Side-chain replacements in a nanobody modelled against RutC

A helical threonine, contacted through both its backbone and its surrounding surface, lies at the centre of the site considered here on aminoacrylate peracid reductase RutC. The binder is a nanobody of 124 residues. Every complex described is a computed model, and every binding outcome is a prediction drawn from such models, not a measurement.

Target sequence: MSVTRIDPEHRMSEAVIHNDTVYYTSVPENLDEDAEAQTANALAVIDKLLTRVGSDKSRILDATIFLVDKADFAAMNRAWDAWVSPGNAPVRCTVQASLMNPKYRVEIKIIAALNPA

Starting nanobody sequence: QVQLQESGGGLVQAGGSLRLSCTTSGFTFSDSHMSWFRQAPGEEREFVGEIIIFIDRTRYADSVKGRFTISRDNAKNTFYLQMNSLKTEDTAVYYCARLNLGARASDLSGYDPWGQGTQVTVSS

Structure prediction before any mutation:
Amino acid sequence: MSVTRIDPEHRMSEAVIHNDTVYYTSVPENLDEDAEAQTANALAVIDKLLTRVGSDKSRILDATIFLVDKADFAAMNRAWDAWVSPGNAPVRCTVQASLMNPKYRVEIKIIAALNPA
Amino acid sequence: QVQLQESGGGLVQAGGSLRLSCTTSGFTFSDSHMSWFRQAPGEEREFVGEIIIFIDRTRYADSVKGRFTISRDNAKNTFYLQMNSLKTEDTAVYYCARLNLGARASDLSGYDPWGQGTQVTVSS
Repeated sequence: MSVTRIDPEHRMSEAVIHNDTVYYTSVPENLDEDAEAQTANALAVIDKLLTRVGSDKSRILDATIFLVDKADFAAMNRAWDAWVSPGNAPVRCTVQASLMNPKYRVEIKIIAALNPA
Repeated sequence: QVQLQESGGGLVQAGGSLRLSCTTSGFTFSDSHMSWFRQAPGEEREFVGEIIIFIDRTRYADSVKGRFTISRDNAKNTFYLQMNSLKTEDTAVYYCARLNLGARASDLSGYDPWGQGTQVTVSS
């Protein structure tokens, strides 16, 4: 079973594939915007990575959402609910946490299955 | 400007072989999700197969699995459809297409651009 590392750097890879499964962490790019907009952006970033590896959001197995301010829970869910694949919601957990970039309001880690060979 | 051009179509007898080419320009080919589709007269476009070039992974429609093979040449920005054991049912215009980043392979509206198509005709 080979491990494929996408865009590897000294400390981390952009994504990792093993056993037809991709591991990825997304951060928002629109750092001056609110939690809803940052969530939507981070989810769009996930869509782009999933296309690159031959997957899509209907194949996400697990999502962990790190949210800086728990008061933003409803705002984050508005972006999530607009985006999530109907009938294909992943296992999901949302955790309040400080993030290492002070402009991040959200960070999203996913595990997804690749499209069947 | 992003461009795709198919070539290699023609007339072939049943049981024969053809190789189609899709030459690409205007984007990073080595990072791409590329597909072959076909369309018979009066029918909708049908998925034939795909290649996820970055991870060298292929997938095929059940109707062509075992008979068709996709390969690529990154130096030429080109990918191929090798069609073996051709049947009259394989007669169609064959298109190559690129899946846009963020789109799903099951959503035809996510493909841009499409090639102009190349005719494959399989006679009995």

Numbering is sequential along each chain and follows no antibody scheme. The threonine, target Thr51, meets the binder's third complementarity-determining region (CDR3). CDR1 reaches the adjacent Arg52, while CDR2 extends to target Ile6, Ile17, Asp20 and the C-terminal tail. Each mutant is made from the template, the best design so far. Replaced residues always belong to the binder, and their contact partners to the target.

The first mutant changes CDR3 by p.Leu99Phe and p.Leu101Ala. Both leucines rest against Thr51, and Leu101 also meets Lys48 and Arg52. The predicted outcome for binding is a large decline. No reliable bound arrangement emerges. Added bulk at one position, lost surface at the other, or both may spoil the fit to the helix.

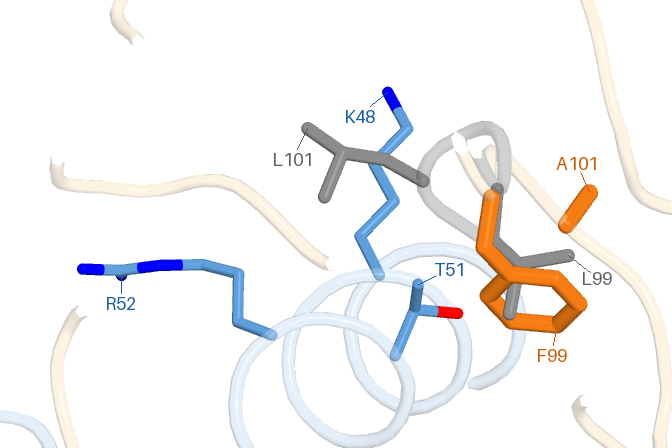
Replacements p.Leu99Phe and p.Leu101Ala are overlaid on the template pose, with old side chains gray, new ones orange, and target Lys48, Thr51 and Arg52 blue. Throughout, dashed lines are the polar contacts of just the one model drawn; the text goes by what most predictions agree on, which may be fewer bonds.

Replacement p.Leu101Tyr alters only the leucine spanning Lys48, Thr51 and Arg52. Of the two designs, the better predicted binder is the mutant, which becomes the template. Tyr101 keeps Lys48 and Thr51, and binder Asp31 now rests against Arg52. However, binder His33 loses its hydrogen bond to Thr51, Ile55 its contact with Ile17, and Arg57 its contact with Leu114. A broad ring may cover the helix well enough to compensate.

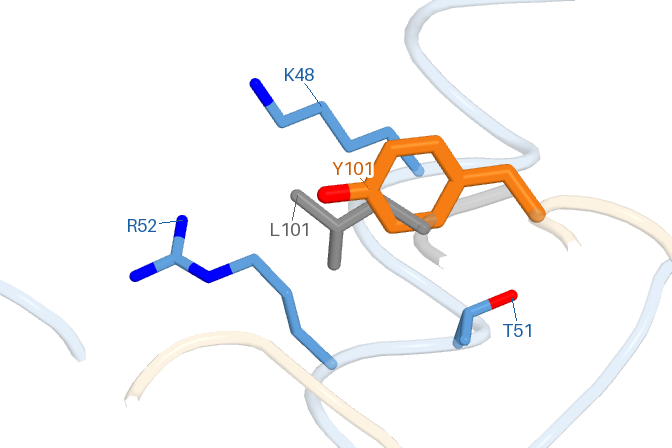
Replacement p.Leu101Tyr is shown with target Lys48, Thr51 and Arg52.

The pair p.Tyr101Leu and p.Ala103Val removes that ring from Lys48 and Thr51 and enlarges a CDR3 alanine that grazes Asp56. Judged against the template, it confers greatly diminished predicted binding. The mutant cannot be placed with confidence. Since Leu101 supports a defined interface in the starting design, the branched valine probably contributes.

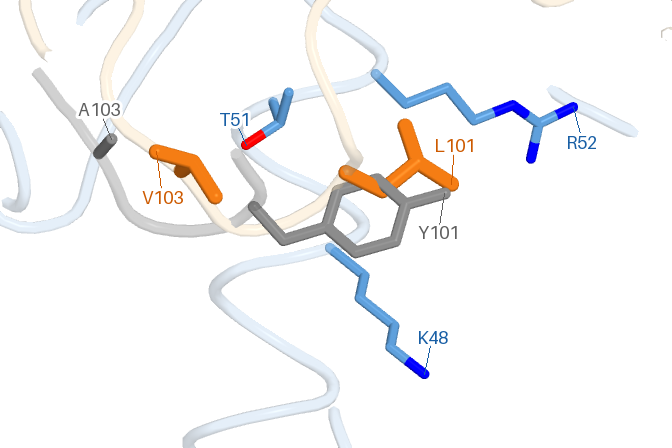
Replacements p.Tyr101Leu and p.Ala103Val are shown with target Lys48, Thr51 and Arg52.

In CDR2, Arg57 forms a salt bridge with Asp20 and a hydrogen bond to the Asn115 backbone; in CDR3, the Gly102 backbone bonds to Thr51. As for p.Arg57Asn with p.Gly102Ile, the nanobody ends up binding far worse in the prediction. Its placement is uncertain. Asparagine lacks the charge for a salt bridge, and isoleucine may crowd the helix, but the effects cannot be separated.

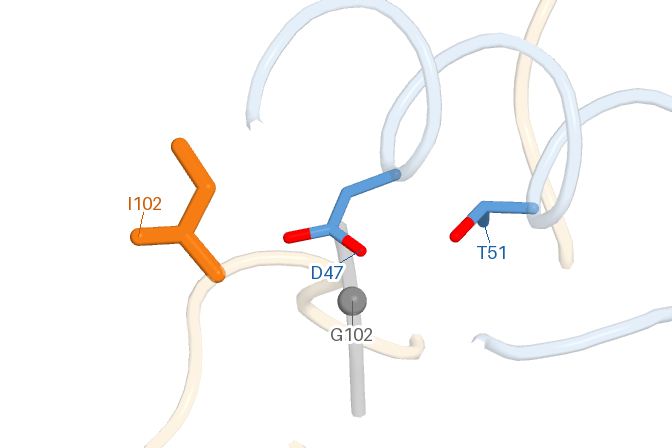
Replacement p.Gly102Ile is overlaid on the template pose near target Asp47 and Thr51.

Two CDR3 residues make only glancing contacts, Asn100 with Thr51 and Ala105 with Asp56 and Asn115. If p.Asn100Gln and p.Ala105Pro are applied, binding is expected to go down. Pro105 settles against Asn115 and binder Arg104 against Ser58, gains that do not explain the decline. Proline may restrict the loop unfavourably.

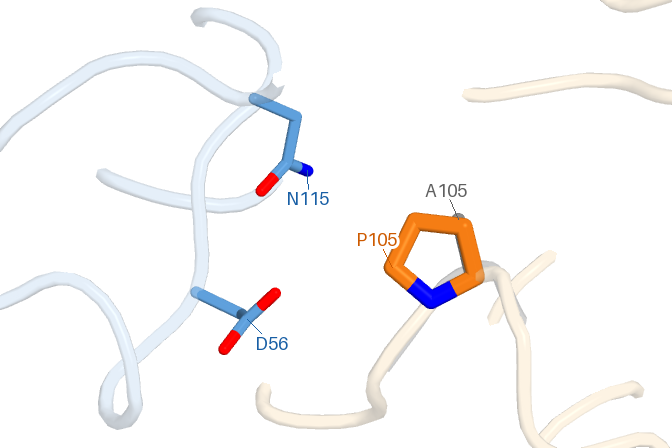
Replacement p.Ala105Pro is shown with target Asp56 and Asn115.

Replacements p.Tyr101Gln and p.Ala103Tyr exchange the ring over Lys48 and Thr51 and the alanine near Asp56. They leave the nanobody a much weaker predicted binder. No dependable complex is obtained, perhaps because glutamine covers the helix poorly or because a ring at position 103 disturbs the loop.

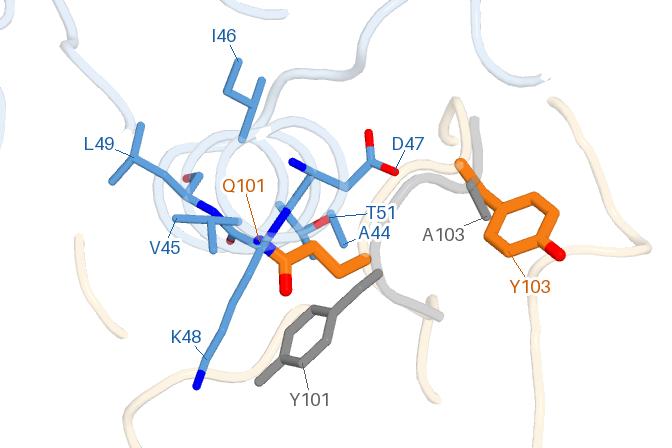
Replacements p.Tyr101Gln and p.Ala103Tyr are overlaid on the template pose beside target Ala44 to Leu49 and Thr51.

Another double change, p.Asp31Gln with p.Gly102Tyr, affects the CDR1 salt bridge to Arg52 and the glycine bonded to Thr51. The computed outcome is a steep decline in binding. The model finds no convincing position for the nanobody; loss of the charge pair and crowding at position 102 are both plausible causes.

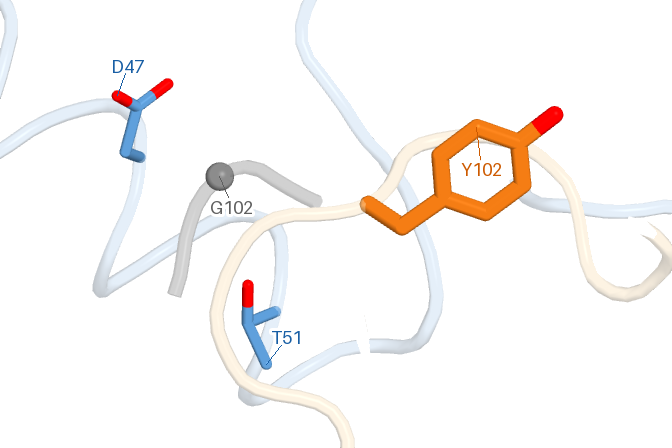
Replacement p.Gly102Tyr is overlaid on the template pose near target Asp47 and Thr51.

The next mutant combines p.Phe54Leu in CDR2 with p.Arg104Tyr in CDR3. Phe54 lies against Ile6 and Arg52, while Arg104 contacts Asp56 and hydrogen-bonds to Ser58. Between template and mutant, the better predicted binder is the mutant, and both replacements are carried forward. Leu54 retains both partners, Tyr104 retains Asp56, and binder Ile55 regains Ile17. The smaller leucine may let CDR2 settle, or removing a positive charge near target Lys57 may ease repulsion.

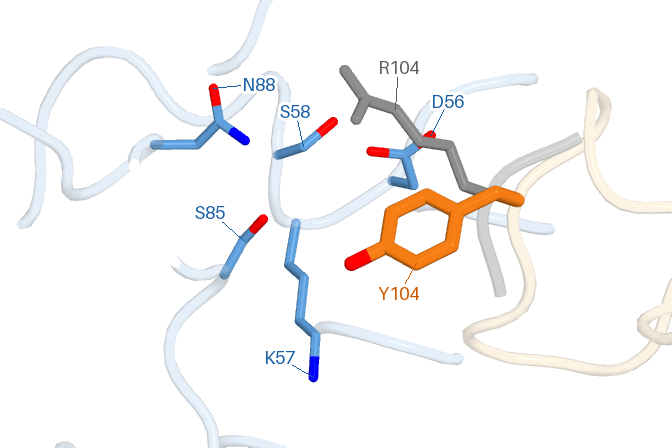
Replacement p.Arg104Tyr is shown with target Asp56, Lys57, Ser58, Ser85 and Asn88.

Replacements p.Leu99His and p.Gly102His alter two partners of Thr51, one a nonpolar contact and the other a backbone hydrogen bond. Relative to the new template, they confer sharply diminished binding in the model. The bound arrangement is unresolved, as in the other mutants lacking Gly102. This suggests little room for a side chain there, although each case includes a second replacement.

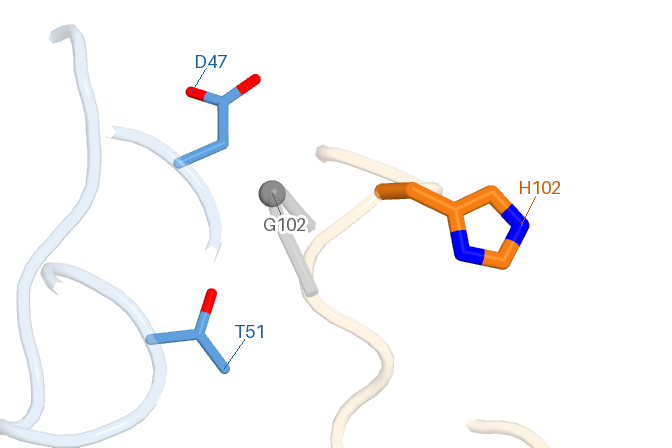
Replacement p.Gly102His is overlaid on the template pose near target Asp47 and Thr51.

Binder Asn100 brushes Thr51, and Tyr104 leans on Asp56. With p.Asn100Tyr and p.Tyr104His, the nanobody is predicted to end up binding far worse. Each new residue keeps its predecessor's contact, so the contacts do not account for the loss.

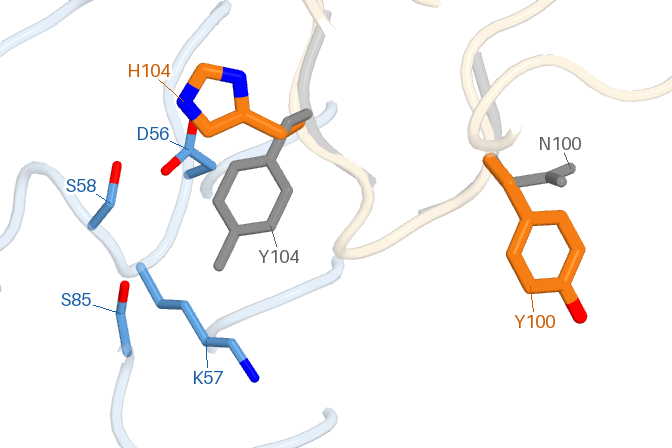
Replacements p.Asn100Tyr and p.Tyr104His are shown with target Asp56, Lys57, Ser58 and Ser85.

In CDR1, His33 now only skims Thr51 and Gly54, much as Asn100 skims Thr51. If p.His33Arg and p.Asn100Arg are applied, predicted binding goes up, and this mutant becomes the template. Arg33 lies along Thr51 and Gly54 and hydrogen-bonds to Asn115, whereas Arg100 remains marginal. The long chain and polar tip of Arg33 seem suited to linking helix and tail, though neither replacement is tested alone.

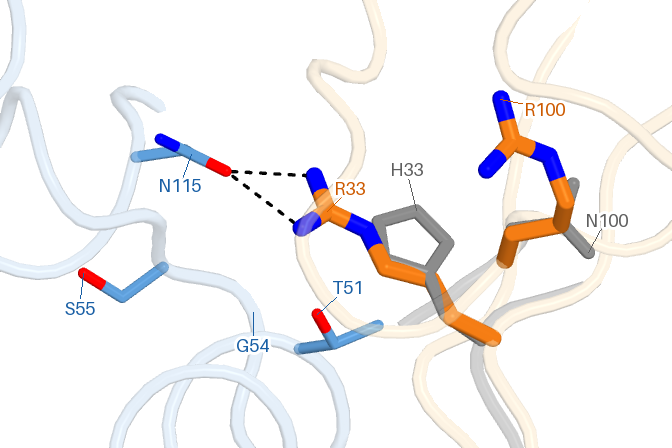
Replacements p.His33Arg and p.Asn100Arg are shown with target Thr51, Gly54, Ser55 and Asn115.

The single replacement p.Leu99Ser removes a leucine that by now scarcely reaches Thr51. It leaves the nanobody a far weaker binder in the prediction. Ser99 is equally peripheral, but binder Arg33 gives up Gly54 and Asn115 for the Ser55 backbone. New contacts from binder Arg57 to Leu114 and Tyr104 to Ser58 do not compensate. Leu99 may therefore act mainly by supporting the binding loops.

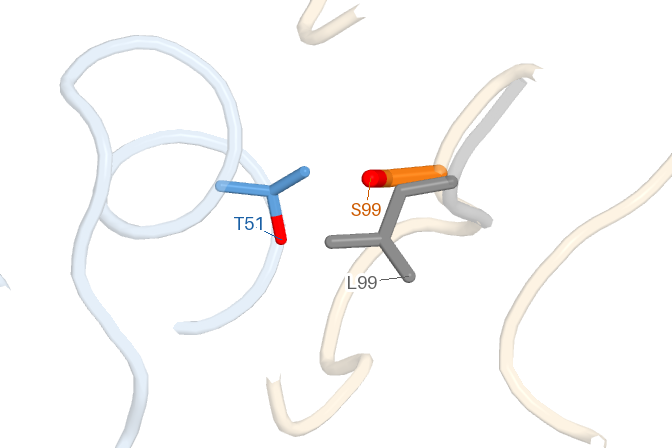
Replacement p.Leu99Ser is shown with target Thr51.

A change is next made to the ring resting on Asp56: p.Tyr104Pro. The modelled outcome for binding is a decline. Pro104 holds no lasting contact with the target, so the cost probably reflects the missing ring, a more constrained backbone, or both.

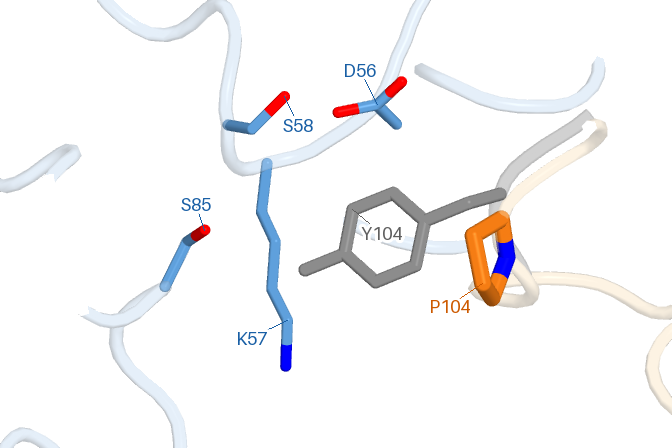
Replacement p.Tyr104Pro is shown with target Asp56, Lys57, Ser58 and Ser85.

The pair p.Leu99Gln and p.Ala103Tyr replaces two residues at the fringe of Thr51, the alanine also grazing Asp56. Of the two designs, the better predicted binder is the template, by a wide margin. Gln99 has no stable partner, and Tyr103 only brushes Thr51. Binder Arg33 trades Gly54 and Asn115 for the Thr51 backbone, and Asp31 sits less closely against Arg52, although CDR2 gains contacts with Val53 and Leu114. The shift of Arg33 again fits a supporting role for Leu99.

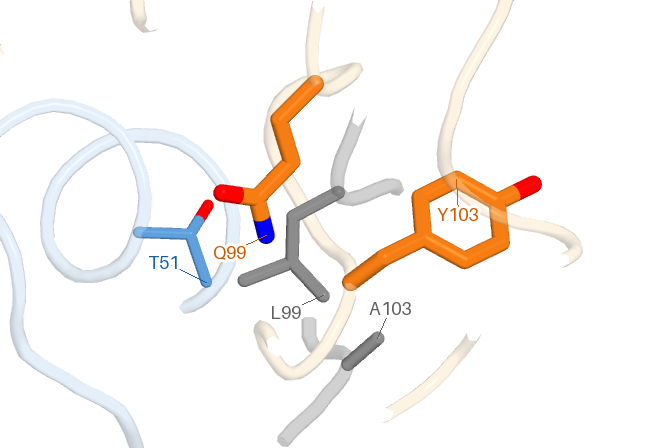
Replacements p.Leu99Gln and p.Ala103Tyr are shown with target Thr51.

Replacements p.Ile52Leu and p.Tyr104Trp alter a CDR2 residue seated on Val53 and Gly54 and the ring on Asp56. Compared with the template, they confer much reduced predicted binding. Trp104 spreads over Asp56, Lys57 and Ser58, binder Ile55 gains Val53, and Tyr101 gains Arg52. Yet Leu52 loses Val53, and binder Arg33 loses its bond to Asn115. Fit near the centre may matter more than added surface at the edge.

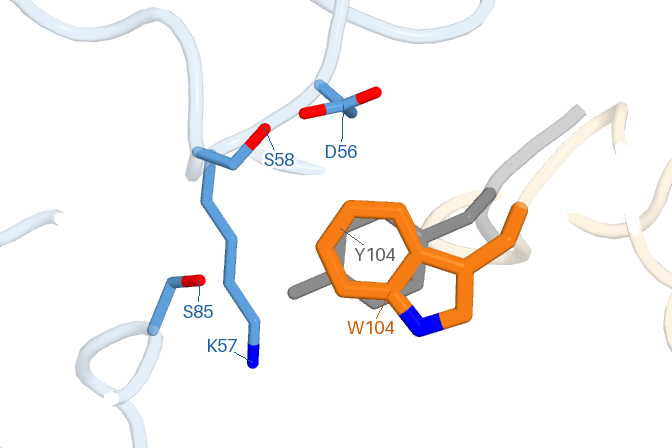
Replacement p.Tyr104Trp is shown with target Asp56, Lys57, Ser58 and Ser85.

Beside binder Tyr104, which contacts Asp56, Ala105 now has no persistent partner. As for p.Tyr104Arg with p.Ala105Pro, the nanobody is expected to end up binding worse. Arg104 hydrogen-bonds to Ser85 instead of meeting Asp56, Pro105 grazes Asp56 and Asn115, and binder Arg33 adds a bond to the Ser55 backbone. Either loss of the ring or the proline's rigidity could be responsible.

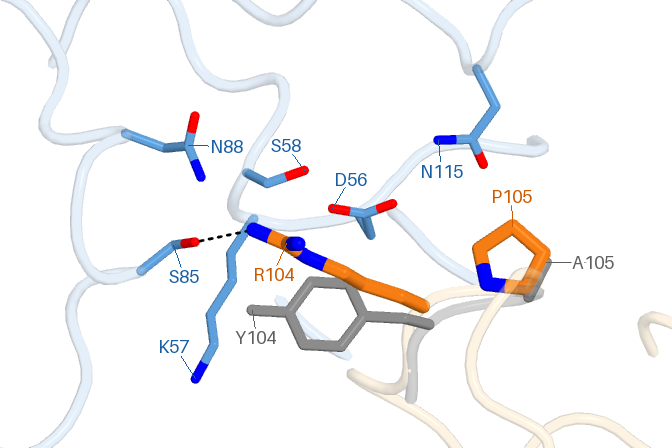
Replacements p.Tyr104Arg and p.Ala105Pro are shown with target residues including Asp56, Ser85 and Asn115.

In CDR2, Arg59 rests on the terminal Ala117, while Tyr101 in CDR3 covers Lys48 and Thr51. If p.Arg59Ile and p.Tyr101Glu are applied, computed binding falls steeply. Ile59 keeps Ala117, but Glu101 loses Thr51 and meets Lys48 without forming a salt bridge. Binder Arg33 also exchanges Asn115 for the Ser55 backbone. An opposite charge near Lys48 seems a poor substitute for covering the helix.

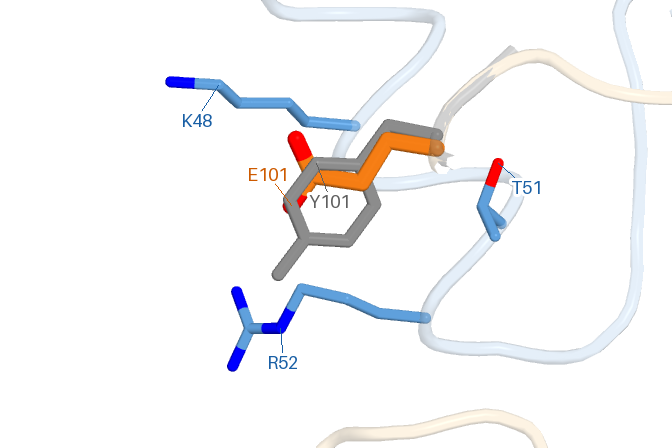
Replacement p.Tyr101Glu is shown with target Lys48, Thr51 and Arg52.

The highest-ranked design of the series carries p.His33Arg, p.Phe54Leu, p.Asn100Arg, p.Leu101Tyr and p.Arg104Tyr. It is predicted to bind far better than the starting nanobody, and its interface is modelled with confidence.

Final nanobody sequence: QVQLQESGGGLVQAGGSLRLSCTTSGFTFSDSRMSWFRQAPGEEREFVGEIIILIDRTRYADSVKGRFTISRDNAKNTFYLQMNSLKTEDTAVYYCARLRYGAYASDLSGYDPWGQGTQVTVSS

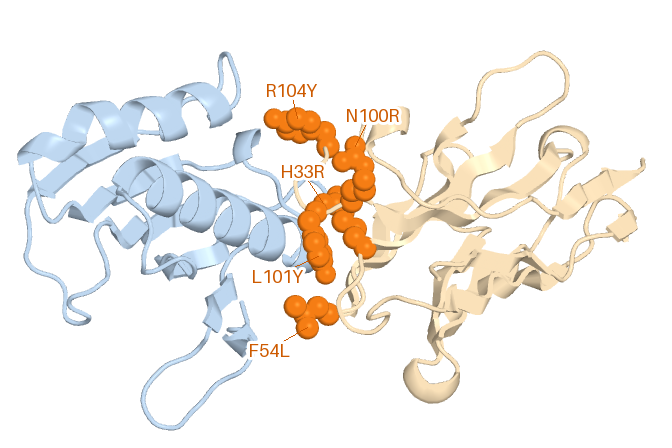
The whole final complex is shown with the target pale blue, the binder pale orange, and side chains that differ from the start as orange spheres.

The predictions favour a binder that surrounds target Thr51, with tyrosine at position 101 covering it and Lys48, glycine at 102 offering a backbone hydrogen bond, and arginine at 33 reaching past it to Asn115. Two salt bridges flank this centre, from binder Asp31 to Arg52 and from binder Arg57 to Asp20. Aliphatic side chains at binder positions 52, 54 and 55 meet the nonpolar patch of Ile6, Ile17 and Val53, while Arg59 rests on Ala117 and a tyrosine at 104 on Asp56.

Single replacements support tyrosine over leucine at 101, tyrosine over proline at 104, and leucine over serine at 99, despite that leucine's slight contact. Less certainly, because the evidence comes from pairs, the predictions disfavour bulk at 102 or 103, proline at 105, and alanine, glutamine or glutamate at 101. Additional contacts at the rim do not appear to repay a disturbance of the loops around the helix.